# An antibody Fv against a fungal BolA-like protein

The starting design is an antibody Fv that sits across the β-sheet and neighbouring loops of a fungal BolA-like protein. Every structure and binding outcome described here comes from computational prediction, and none has been measured.

Target sequence: MLARLRPRSLRFYSTPSPPSGLSNNERALYQKLAKRFSPTALNVQDVSGGCGDFYAIVIASDEFKGLSKIKQHKLVNSALAEEIKSMHGLQLQTMLPGGK

Starting design: VH: QVQLVESGGGVVRPGRSLRLSCAASGFIFSIFSMNWVRQAPGKGLEWVAYISYDGSSKYYRDSVKGRFTISRDDSKNTLYLQMNSLRTEDTAVYYCARSVEVLGDDGHRYYTIDVWGLGTTVTVSS VL: DIVMTQSPLSLSVTPGEPASISCRSSQSLVNSNGVNVLDWYLQKPGHSPQLLIYLASKLLSGVPDRFSGSGSGTEYTLKISRVEAEDVGVYYCMQNLQLPYTFGQGTKLEIK

Numbering runs sequentially along each chain and follows no antibody scheme. Binder residues are marked VH or VL, and unmarked residues belong to the target.

CDR-H1 lies on the sheet, touching Gln45, Ala56, Val58 and Gln91. CDR-H3 packs against Val47 and Phe54 and pairs its backbone with those of His88 and Leu90. The VL residues in and around CDR-L2 meet Asp53, Phe54 and His88. Each mutant is built on and compared with the baseline, meaning the best design so far.

## Around target Val47, Asp53 and Phe54

Here's what VL Leu60→Gln does to this binder: it sharply lowers predicted affinity. The CDR-L2 leucine rests against Asp53 and Phe54, while the mutant has no reliable modelled pose. A polar amide is probably a poor replacement for a hydrocarbon beside the Phe54 ring. Leucine stays.

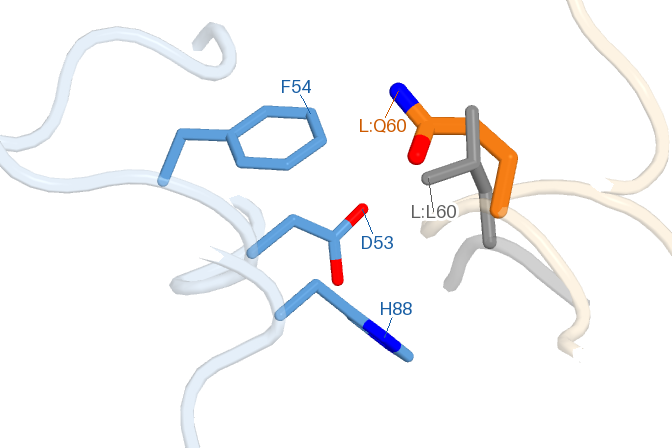
VL Leu60→Gln is laid onto the baseline pose, with the old side chain gray, the new one orange and target Asp53, Phe54 and His88 blue. In every panel, a dashed line is a polar contact in that particular model; some don't hold up in repeat predictions, and the text doesn't count them.

The thing to know about VH Arg98→Val is that it greatly weakens the predicted interaction. Arginine, at the base of CDR-H3, lies against Val47 and hydrogen-bonds to its backbone. Valine is short and its side chain cannot donate that bond, which may be why the mutant cannot be placed with confidence. Arginine is retained.

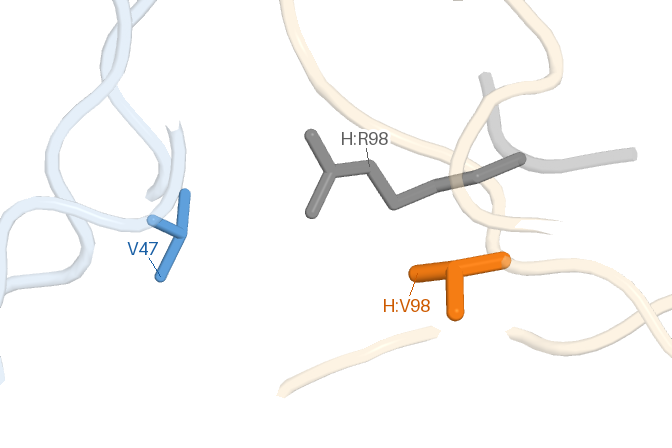
VH Arg98→Val is shown beside target Val47.

If VH Val100→Leu is tested, it should come out far behind the baseline, so valine remains. This CDR-H3 residue touches Phe54, and with leucine the docking becomes uncertain. Both are hydrophobic, so the likely problem is leucine's extra length or different branching.

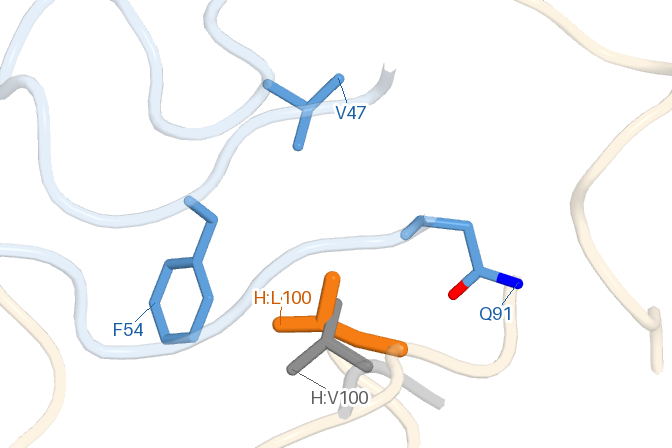
VH Val100→Leu is shown with target Val47, Phe54 and Gln91.

Here's what VL Ser61→Tyr does: it cuts predicted affinity steeply. Serine hydrogen-bonds to Asp53 through both backbone and side chain, whereas the mutant finds no convincing pose. Tyrosine also has a hydroxyl, but its bulky ring probably holds that group too far out to serve the same carboxylate. Serine is kept.

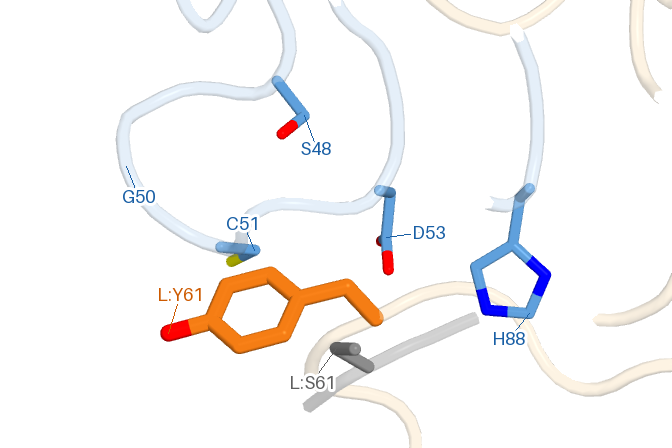
VL Ser61→Tyr is laid onto the baseline pose near target Ser48, Cys51, Asp53 and His88.

The thing to know about VH Asp114→Leu is that it leaves predicted binding about the same. Leucine keeps the aspartate's contact with Phe54 and also reaches Ser48, suggesting that this CDR-H3 position needs no charge. Elsewhere there are gains and losses: VL Leu60 picks up Cys51, for example, while VH Phe27 leaves Val47 and VL Ser61 loses its backbone bond to Asp53. The baseline is unchanged.

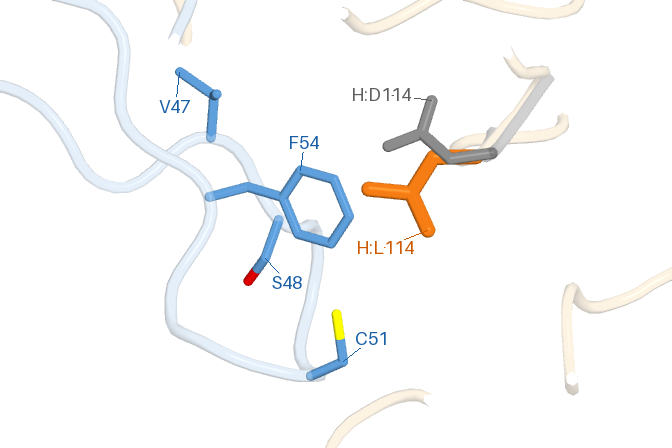
VH Asp114→Leu is shown among target Val47, Ser48, Cys51 and Phe54.

If VL Leu59→Phe is tested, it should come out about level with the baseline, and it is not adopted. Leucine only grazes His88, while phenylalanine hydrogen-bonds to it through the backbone. That bond needs no aromatic ring, so the larger side chain may have little to offer.

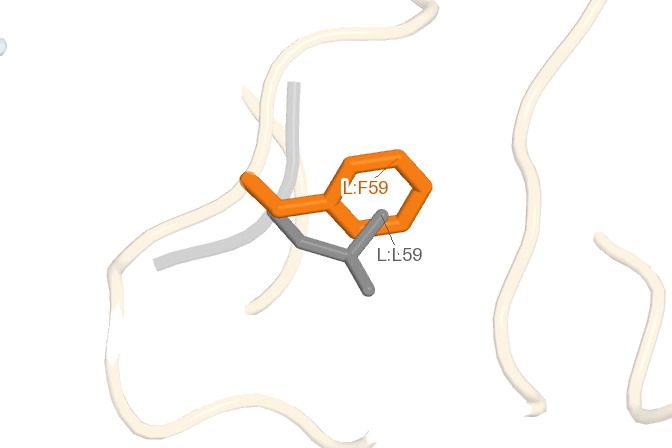
VL Leu59→Phe is shown with no target residue near enough to draw.

Here's what VH Asp114→Ser does to this binder: it lowers predicted affinity. Aspartate lies against Phe54, but serine yields no dependable pose. Since leucine is tolerated, the position seems to want a side chain of roughly aspartate's size and shape, polar or not. Aspartate stays.

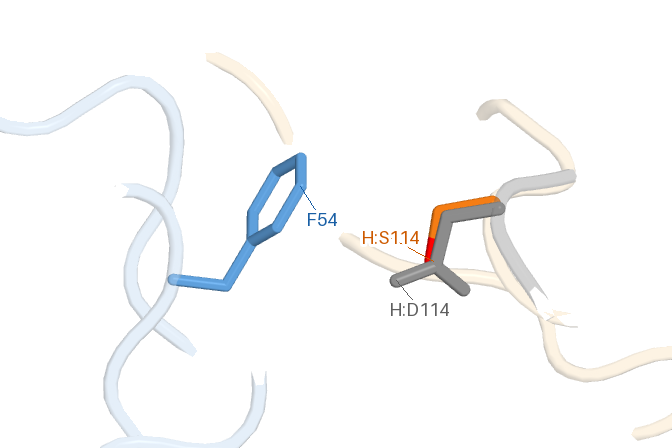
VH Asp114→Ser is shown beside target Phe54.

## The target's sheet and the adjoining helices

The thing to know about VH Leu103→Tyr + VL Val37→Leu is that the pair strengthens the predicted interaction. In CDR-H3, tyrosine preserves leucine's backbone bond with His88 and its contact with Gly89. It also packs against Ile84, Met87 and Leu90 and hydrogen-bonds to Asn77, as suits a ring with a polar tip. Nearby, VH Arg109 gains a bond to His73, and VH Glu101 gains one to Gln91.

VL position 37 makes no steady target contact before or after. Tyrosine is therefore the likelier contributor, although no mutant separates the substitutions. Both enter the baseline.

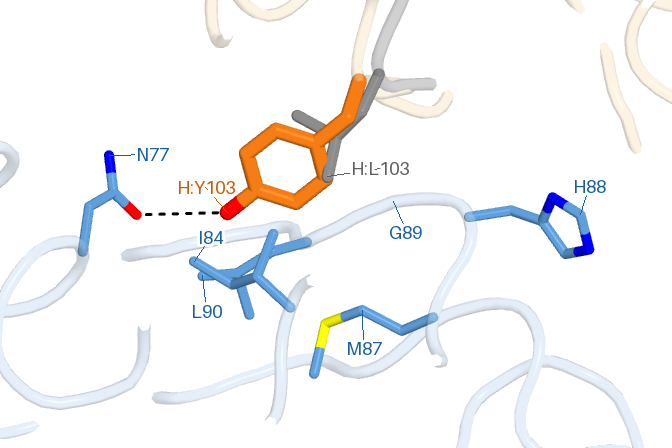
VH Leu103→Tyr is shown with target Asn77, Ile84, Met87, His88, Gly89 and Leu90.

If VH Glu101→Asn + VH Asp114→Val is tested, it should fall far behind the new baseline. Asparagine retains glutamate's hydrogen bonds to Leu90 and Gln91 but no longer packs against Gln91. Valine still touches Phe54, and VH Arg109 loses its packing on Leu90. These modest changes do not readily explain so large a drop, and neither substitution can be singled out. Both are set aside.

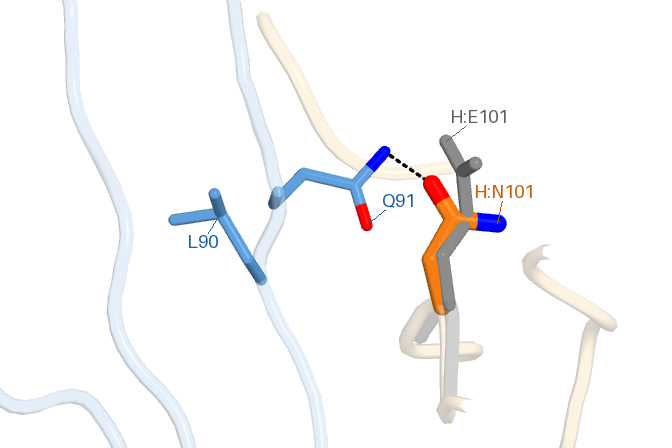
VH Glu101→Asn is shown with target Leu90 and Gln91.

Here's what VH Phe32→Ile does: it greatly reduces predicted affinity. The CDR-H1 ring spans Val47, Ala56 and Gln91, while isoleucine reaches only Gln91. The backbone bonds from VH Gly26 to Gln45 and from VH Ile31 to Gln91 also disappear, suggesting that the broad ring helps seat the whole loop. Phenylalanine remains.

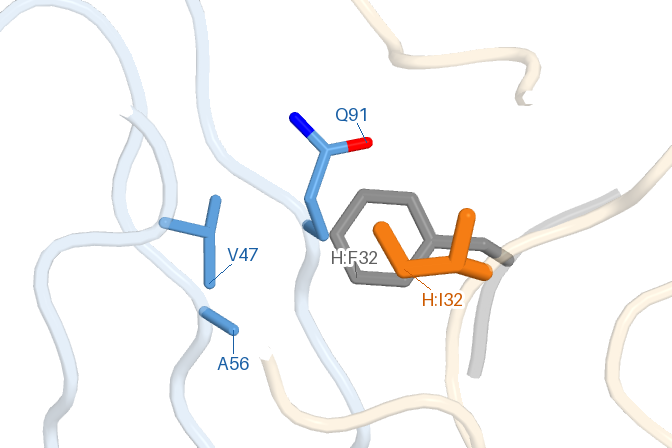
VH Phe32→Ile is shown with target Val47, Ala56 and Gln91.

The thing to know about VH Arg109→Leu is that it weakens the modelled interaction. This CDR-H3 arginine hydrogen-bonds to His73, Asn77 and the Leu90 backbone, whereas leucine merely brushes Leu90. VH Tyr103 also loses its hold on Asn77 and Met87. A long hydrogen-bond donor appears to organize this polar patch, and arginine is kept.

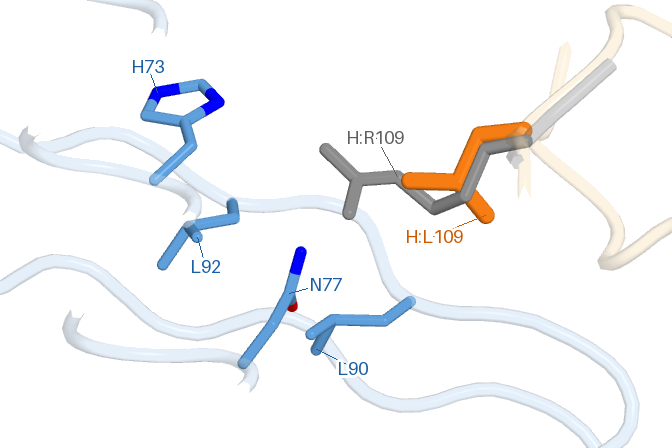
VH Arg109→Leu is shown with target His73, Asn77, Leu90 and Leu92.

If VH Val100→Pro is tested, it should trail the baseline by a wide margin. Proline touches Phe54 as valine does, but neighbouring VH Glu101 loses its side-chain bond and packing with Gln91. Proline's constrained backbone may distort the loop. Together with the leucine result, this suggests that hydrophobicity alone is not enough here, and valine stays.

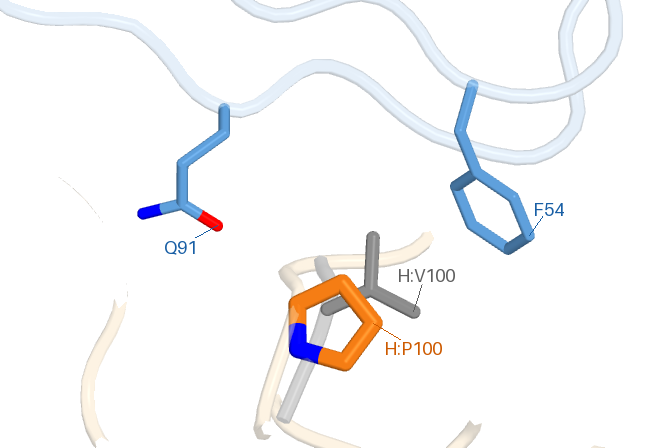
VH Val100→Pro is shown with target Phe54 and Gln91.

Here's what VH Gly26→Glu does to this binder: it keeps predicted affinity roughly unchanged. Either residue bonds to Gln45 through the CDR-H1 backbone, and the added side chain finds no target partner, which probably explains the indifference. The baseline keeps glycine.

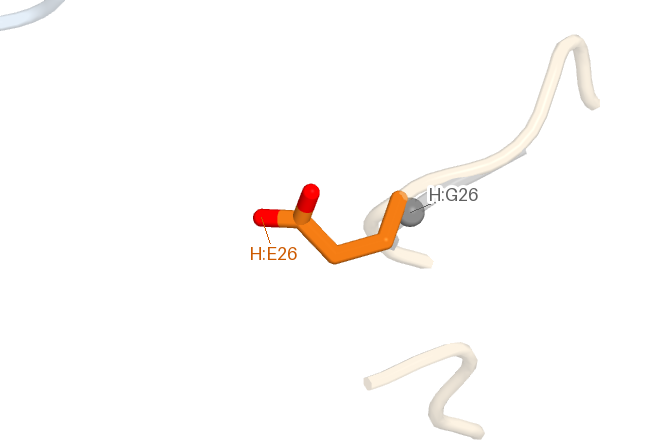
VH Gly26→Glu is shown with no target residue close enough to appear.

## Around target His88

The thing to know about VH Val102→Ala is that it strengthens predicted binding. Valine packs against Phe54, while alanine only skims Phe54, His88 and Gly89, and VL Leu60 loses a contact with His88. The contacts do not explain the gain, though a smaller residue might let CDR-H3 settle with less strain. Alanine joins the baseline.

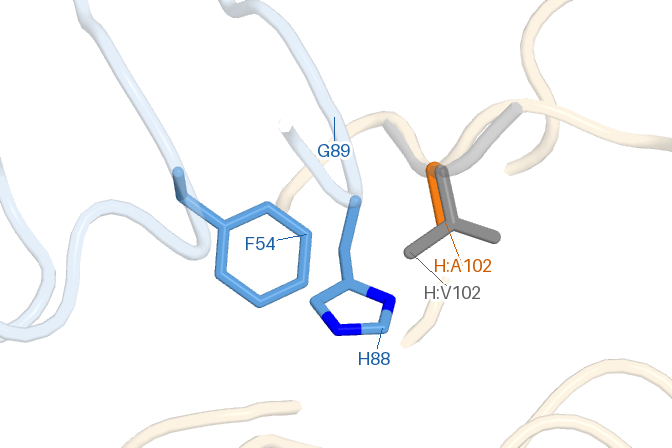
VH Val102→Ala is shown with target Phe54, His88 and Gly89.

If VL Tyr54→Asn is tested, it should come out ahead of that baseline. At this framework position, both residues touch His88 and hydrogen-bond to it, but with asparagine VL Leu60 regains its own His88 contact. The compact amide may supply the bond while leaving more room around the histidine. Asparagine is carried forward.

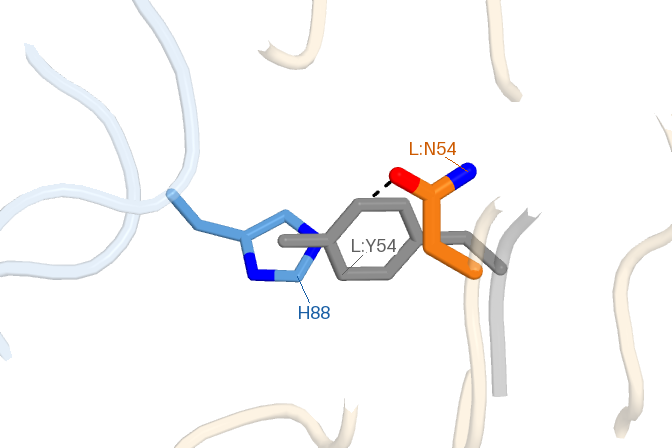
VL Tyr54→Asn is shown beside target His88.

## The interface as a whole

The best design of the series carries VH Val102→Ala + VH Leu103→Tyr + VL Val37→Leu + VL Tyr54→Asn. It is predicted to bind far better than the starting design, and its interface is modelled with confidence.

Final design: VH: QVQLVESGGGVVRPGRSLRLSCAASGFIFSIFSMNWVRQAPGKGLEWVAYISYDGSSKYYRDSVKGRFTISRDDSKNTLYLQMNSLRTEDTAVYYCARSVEAYGDDGHRYYTIDVWGLGTTVTVSS VL: DIVMTQSPLSLSVTPGEPASISCRSSQSLVNSNGVNLLDWYLQKPGHSPQLLINLASKLLSGVPDRFSGSGSGTEYTLKISRVEAEDVGVYYCMQNLQLPYTFGQGTKLEIK

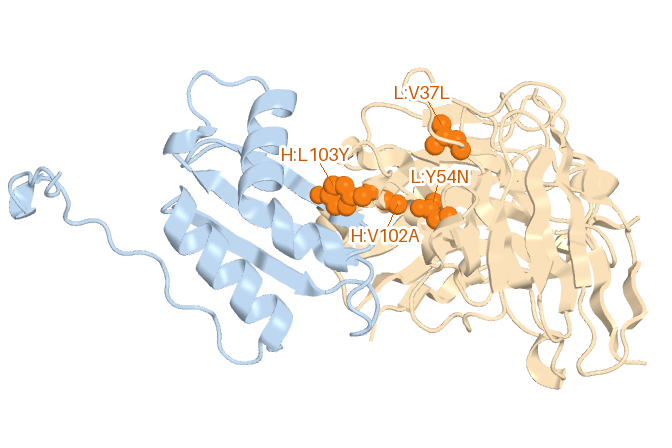
The final complex is shown with the target pale blue, the binder pale orange and the side chains that differ from the start as orange spheres.

Around Val47, Asp53 and Phe54, the predictions favor closely matched side chains: an arginine at VH 98 to reach the target backbone, a compact valine at VH 100, a hydrophobic leucine at VL 60 and a small hydroxyl at VL 61. VH 114 accepts aspartate or leucine. On the sheet they favor an aromatic ring at VH 32, with VH Glu101 left in place along Leu90 and Gln91.

Toward the helices, they favor a long donor at VH 109 and tyrosine at VH 103, the latter assessed only alongside VL Leu37. Near His88, smaller residues do better, namely alanine at VH 102 and a hydrogen-bonding asparagine at VL 54. VH 26 and VL 59, whose hydrogen bonds use the backbone, tolerate the substitutions tried.

The predictions argue against trading either arginine for an aliphatic residue, removing the ring at VH 32, putting leucine or proline at VH 100, shrinking VH 114 to serine, pairing VH Asn101 with VH Val114, making VL 60 polar or making VL 61 bulky.